# Fitting a nanobody to a helix and a sheet edge

A protein surface that mixes hydrophobic side chains, charges and exposed backbone poses a chemical problem: a binder must cover the nonpolar parts without stranding polar groups away from water. Here the surface belongs to a putative pterin-4-alpha-carbinolamine dehydratase from *Colwellia psychrerythraea*, and the binder is a nanobody. All structures and binding outcomes below are computed predictions, with no measurements behind them.

Target: MTVQSNNKLASQVCEACHVDAPKVSDEELKELIGLIPDWVPQVRDNVMMLEREYKFKNYKLAWAFANKVSELAESEFHHPSILLEWGKVTVTWWTHSIGGLHKNDFICAAKTDQLGD

Starting nanobody: QVQLQESGGGLVQAGGSLKLSCTASGLTFRDNGMGWFRQIARKKREFVASIGILGIHINYLDSVKGRFIISRDDAKNTLYLQMNSLKPEDTAVYYCAAGRNRPRLISEELFDYWGQGTQVTVSS

This is the structural model for those sequences.
């Protein structure tokens, strides 16, 4: 019997985010992060972000994963930072237009998790 | 320029309580993961507790779990360690530390800034 994984976020589509949209609250962040437990909040230059490191056996596998993340970003028209290193890819999602986190960032983080399977 | 200053140490009877504080300056406290370490005489410094930004990802040394409570007050740039049910084996110098936020802030190398330490002595 297949237990349905927590795909509720991953099945959603990113929506347009107006520049005046409110950032997710700290309470919302704590709830949403529970659906993507391998992701961690980070703050850089006063901007809250979601970050996860993925490890691979070599550069070629990391590179292939980074390409998949780039394709996801284009299809969602929402873009992360991607740091490619030998055997490691660091993916960081945030919403540039509001300088922080929007539900789209959690959606894209969940979709990114599915790429690493 | 970064300074972490511990306070609240002292002598206490076994079974008693102490609350340690660590005040930070010269860094953006809210953006850092924070932790407590201790050094028992003649032993390596050991992890005690850590707390991530927004209180996400709290970790404890197994032997203190349920007795010690880490917390943070970002408005006051202050980290706390409430230490209850103290035992003589908790006697140590306690250090406050700050580093980049991570899900498991449990080892010394993950912390960039350290306080000078405060002595906690638990008598039998």

Numbering is sequential along each chain rather than by an antibody scheme, and residues are the nanobody's unless marked as the target's. Each design modifies the template, the best sequence so far.

## CDR2 and its CDR3 neighbours

The I53F form is predicted to grip the target far less tightly. I53, in CDR2, rests against target P41, whereas with phenylalanine no reliable complex emerges. The rigid ring may be too bulky for this spot.

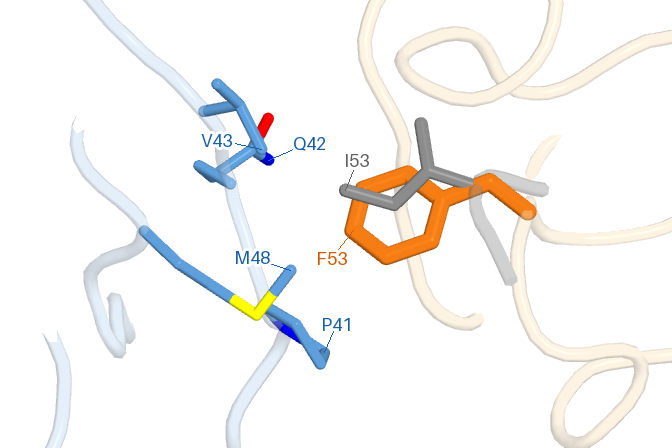
I53F beside target P41, Q42, V43 and M48, with the old side chain gray, the new one orange and target residues blue. In every panel, a dashed line is a polar contact in that particular model; some don't hold up in repeat predictions, and the text doesn't count them.

L54V+R100L seems neutral for predicted binding and is not kept. V54 retains leucine's contacts with target D26 and L29 and adds target K30. In CDR3, L100 gives up a salt bridge to target E51 but also escapes the like charge of target R44, so gains and losses may cancel.

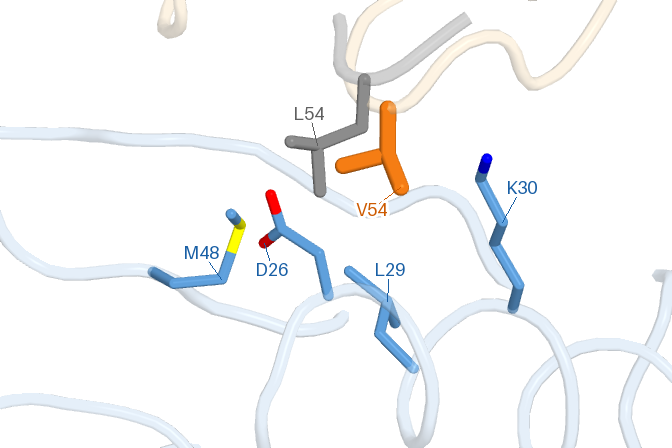
L54V beside target D26, L29, K30 and M48.

Built from the template, the G55D variant is the stronger predicted binder and replaces it. Neither residue at this CDR2 position contacts the target consistently, so contacts do not explain the gain.

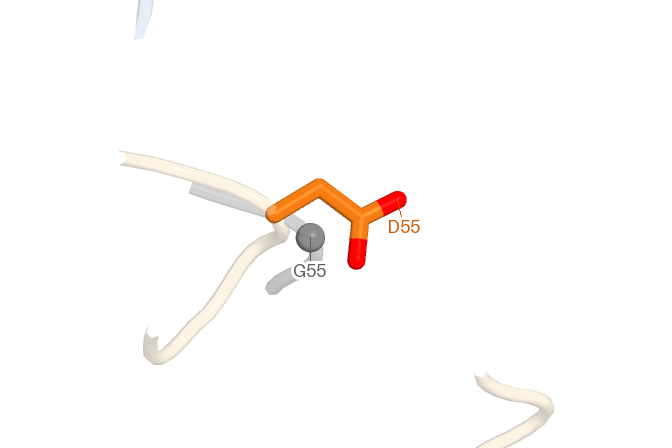
G55D, with no target residue near enough to draw.

For I53M+R102G+F111Y, predicted binding moves upward, and all three substitutions enter the template. Flexible M53 keeps target P41 and reaches target V43 and M48. G102 trades a salt bridge to target E53 for glancing contact with target V40 and Q42, while position 111 stays off the interface. Broader hydrophobic packing may help, but no substitution can be credited separately.

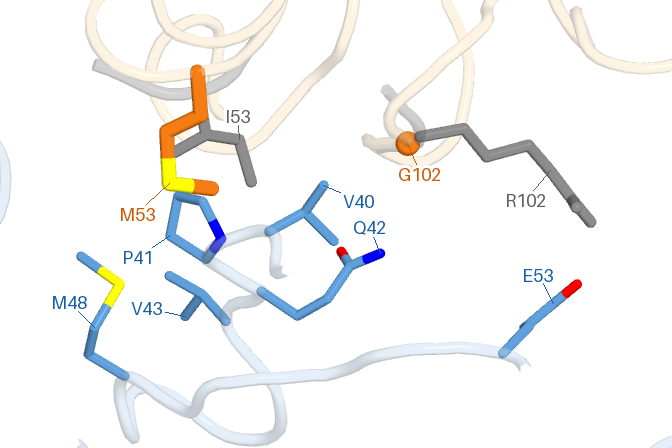
I53M+R102G beside target V40, P41, Q42, V43, M48 and E53.

## Charges around the helix and strands

The D31M+L54E form is expected to hold the target far less tightly. In the template, D31 of CDR1 meets target V43, and L54 lies against target helix residues D26, L29 and K30. The variant has no dependable binding mode, perhaps because glutamate brings a negative charge beside target D26, though D31M may contribute.

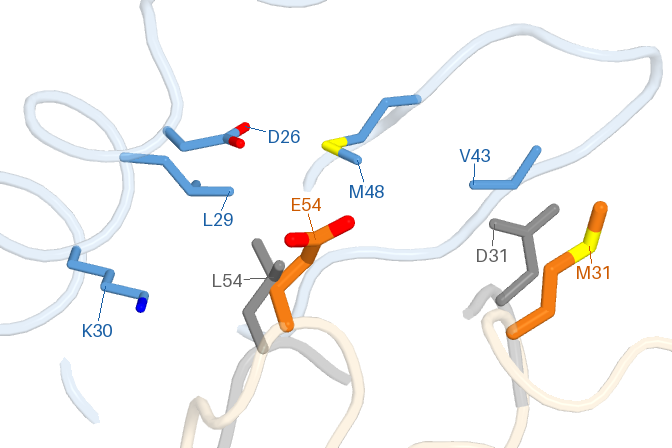
D31M+L54E beside target D26, L29, K30 and V43.

M53R+R100L+G102M appears to hurt predicted binding severely, leaving no credible complex. Arginine puts a charge where M53 covers nonpolar target P41, V43 and M48, and M102 adds bulk near target V40 and Q42. Since R100L was tolerated alongside L54V, the other two are likelier causes.

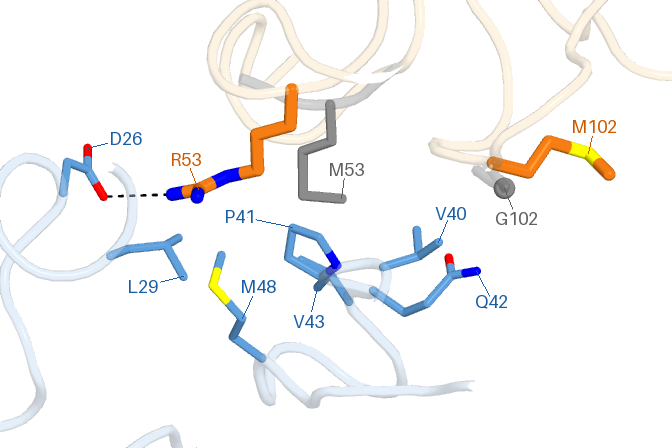
M53R+G102M beside target V40, P41, Q42, V43 and M48.

Against the template, L54E+D55F+R100K is much the weaker predicted binder. It alters the helix contact at L54, a light touch between D55 and target K30, and the residue paired with target E51. No convincing complex results. Both designs containing L54E fare this way, which casts suspicion on it without isolating it.

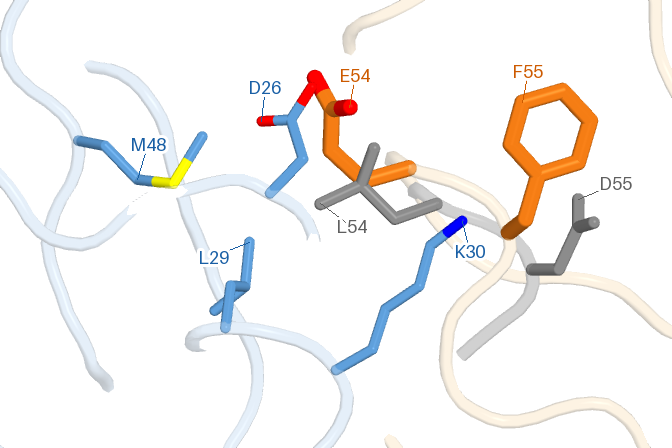
L54E+D55F beside target D26, L29, K30 and M48.

## The loop flanks

With N32Y+L110D, predicted binding rises, and this pair joins the template. Neither position, in CDR1 and CDR3 respectively, holds a steady target contact before or after, and M53 loses its contact with target V43. The contacts leave this improvement unexplained.

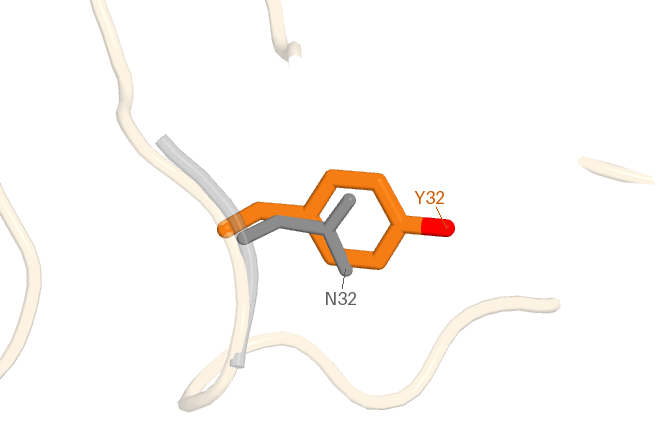
N32Y, with no target residue within drawing range.

The I106T+E108P form grips about as tightly in the model, so the template stands. Both CDR3 positions remain off the interface. R104 comes near the like charge of target K55, with no evident net cost.

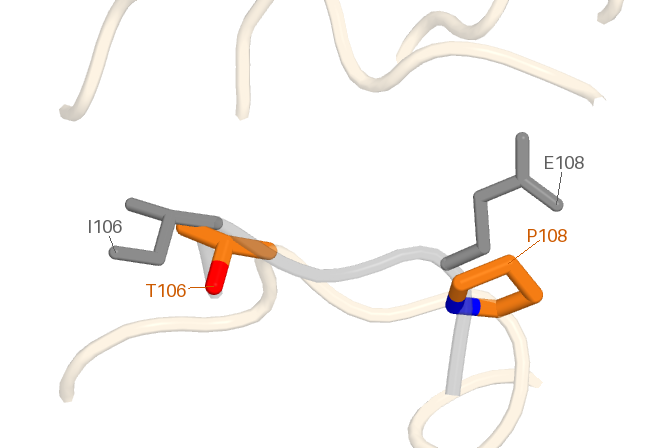
I106T+E108P, with no target residue near enough to show.

S107K looks neutral for computed binding and is set aside. Neither serine nor lysine engages the target. R100 no longer sits close to target R44, but losing that potential repulsion brings no clear benefit.

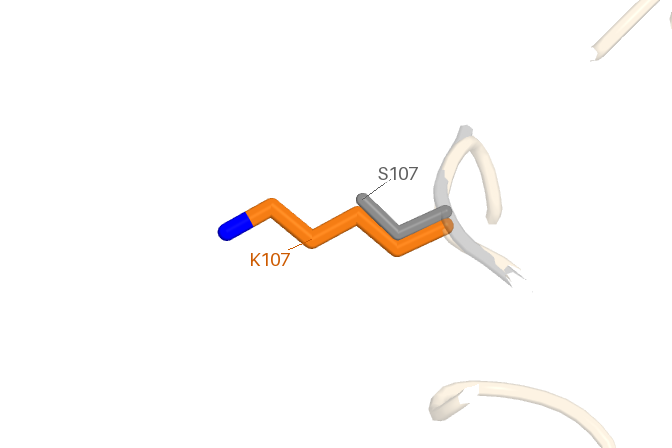
S107K, with no target residue within drawing range.

## The strand-facing loops and their surroundings

Derived from the same template, D31N+M53F+G102V is predicted to bind much more weakly. D31 normally meets target V43, M53 covers target P41 and M48, and G102 grazes target V40. The variant cannot be placed reliably. This echoes I53F and suggests that phenylalanine again fits poorly, although valine could also disturb CDR3.

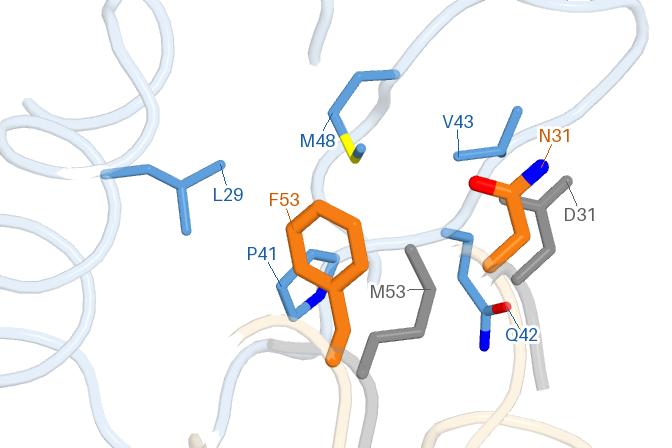
D31N+M53F beside target L29, P41, Q42, V43 and M48.

For E108P alone, predicted binding shows essentially no shift, and the template is unchanged. Neither residue makes a lasting target contact, and this part of CDR3 apparently accepts proline's restricted backbone.

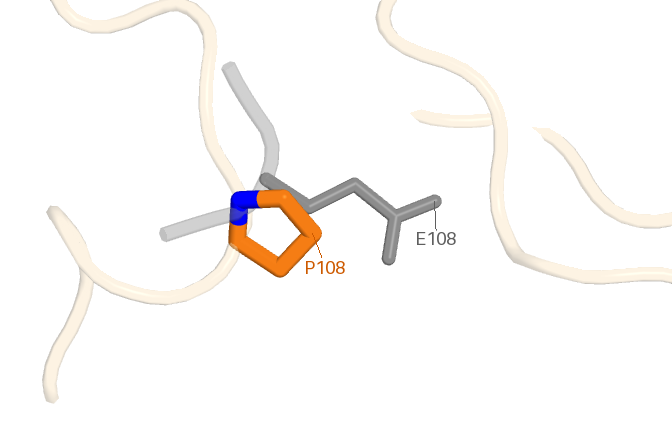
E108P, with no target residue near enough to draw.

The G52L+R100E+N101L form has a far looser predicted grip, with no trustworthy complex. In the template, N101 hydrogen-bonds to the backbone of target P41, which a leucine side chain cannot do. E100 would face target E51 with a like charge, and L52 could crowd CDR2, although G52 has no steady target contact. Any of these might be responsible.

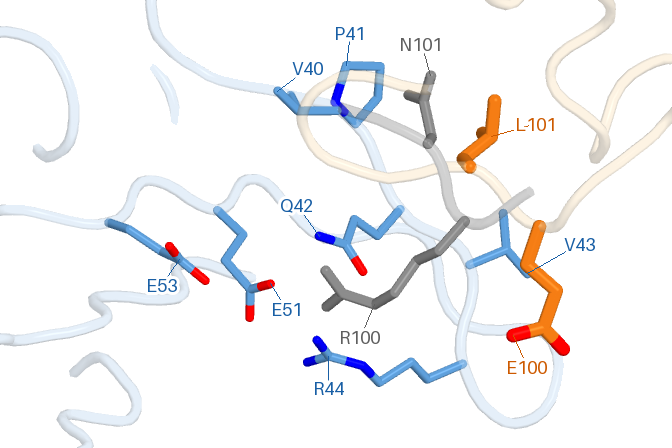
R100E+N101L beside target P41, Q42, R44 and E51.

R30N+D55P+G102N seems to damage modelled binding greatly, and no dependable arrangement is found. R30N removes a CDR1 salt bridge to target D26. D55 and G102 only brush target K30 and V40, respectively, but replacing them could change loop shape, so the salt bridge is only one candidate.

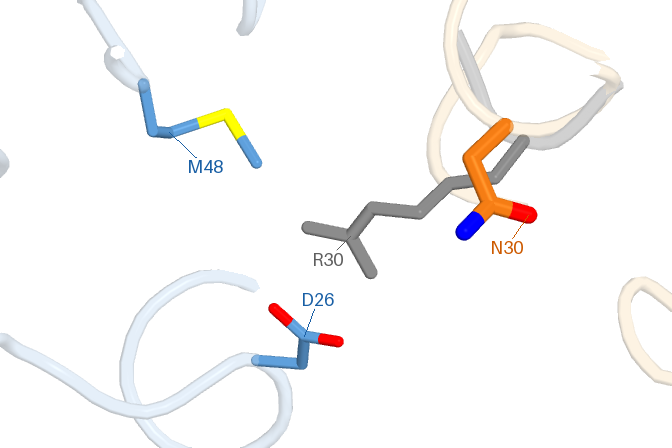
R30N laid onto the template's pose, beside target D26 and M48.

## Around target V40 and P41

Compared with the template, D31Y+M53L+H57Y is the weaker predicted binder. Y31 extends from target V43 to target N46 and M48, L53 keeps methionine's partners, and R100 gains a hydrogen bond to target Q42. However, H57 bonds to the backbone of target P37 and W39, whereas Y57 keeps only the latter bond and shifts its packing from target V40 to P41. That loss may outweigh the added contacts.

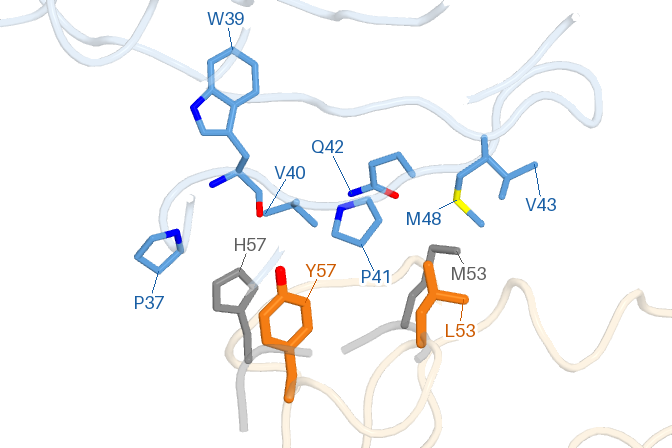
M53L+H57Y beside target P37, W39, V40, P41 and M48.

With P103Y, predicted binding moves downward. Both residues lie against target V40, and M53 regains target V43, but H57 loses its bond to target P37. The larger ring may displace the neighbouring loop. Two weakened designs now share the loss of this bond, suggesting that it matters.

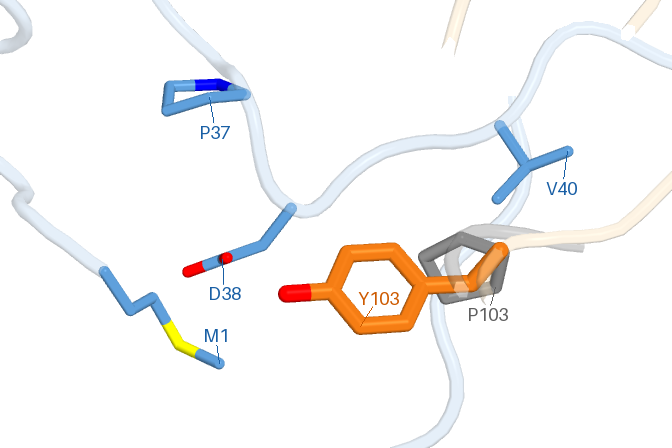
P103Y beside target M1, P37, D38 and V40.

The D55Y+I56T+P103L form is computed to grip far less tightly and finds no reliable placement. Threonine shortens and adds polarity to a side chain that spans target K30, I33 and P41. Leucine replaces the rigid proline against target V40, and tyrosine adds bulk near target K30. Their effects cannot be separated.

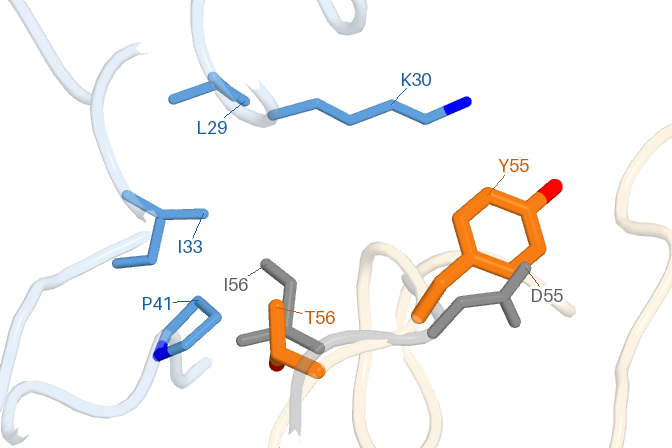
D55Y+I56T beside target L29, K30, I33 and P41.

D31N+M53I+I106T appears neutral for predicted binding and is not adopted. N31 preserves the contact with target V43, T106 stays clear of the target, and I53 keeps target P41 while losing target M48. Methionine's longer reach therefore seems dispensable here, a caution against crediting it for the earlier gain.

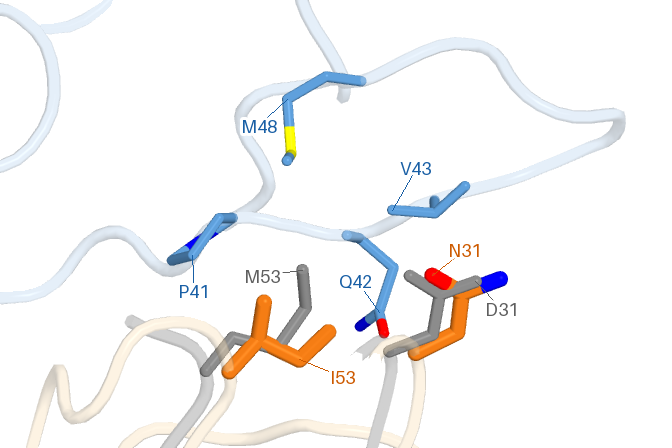
D31N+M53I beside target P41, Q42, V43 and M48.

## The whole interface

The best design carries N32Y+I53M+G55D+R102G+L110D+F111Y. It is predicted to bind far better than the starting nanobody, with moderate confidence in the modelled interface.

Final nanobody: QVQLQESGGGLVQAGGSLKLSCTASGLTFRDYGMGWFRQIARKKREFVASIGMLDIHINYLDSVKGRFIISRDDAKNTLYLQMNSLKPEDTAVYYCAAGRNGPRLISEEDYDYWGQGTQVTVSS

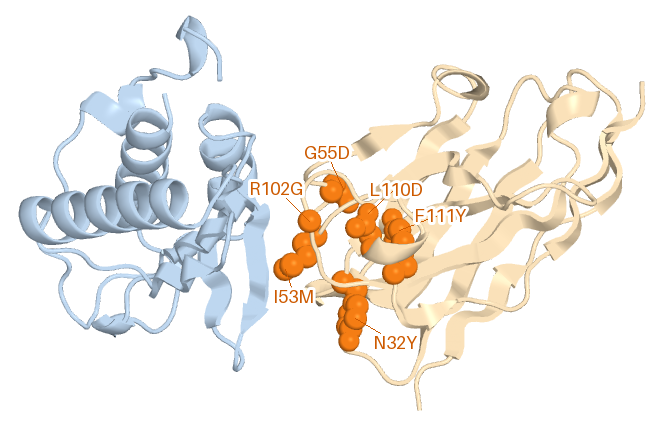
The final complex, with the target pale blue, the nanobody pale orange and side chains that differ from the start as orange spheres.

The predictions favor nonpolar, nonaromatic side chains across the target's helix and adjoining strand: methionine or isoleucine at 53 against target P41, leucine or perhaps valine at 54 against target L29, and isoleucine at 56 against target I33. Compact P103 suits target V40.

Around this packing, they favor polar groups that meet the target's backbone, with H57 bonding to target P37 and W39, and N101 to target P41. R30 and R100 supply salt bridges to target D26 and E51, although the latter appears replaceable. Aspartate is favored over glycine at 55 for reasons the contacts do not reveal, while Y32, G102, D110 and Y111 are supported only in combination.

The clearest substitutions to avoid are phenylalanine at 53 and tyrosine at 103, each of which lowers predicted binding alone. Combined substitutions also argue, less firmly, against charges at 53 or 54, a polar residue at 56, an acid at 100, and loss of the hydrogen bonds from 57 and 101.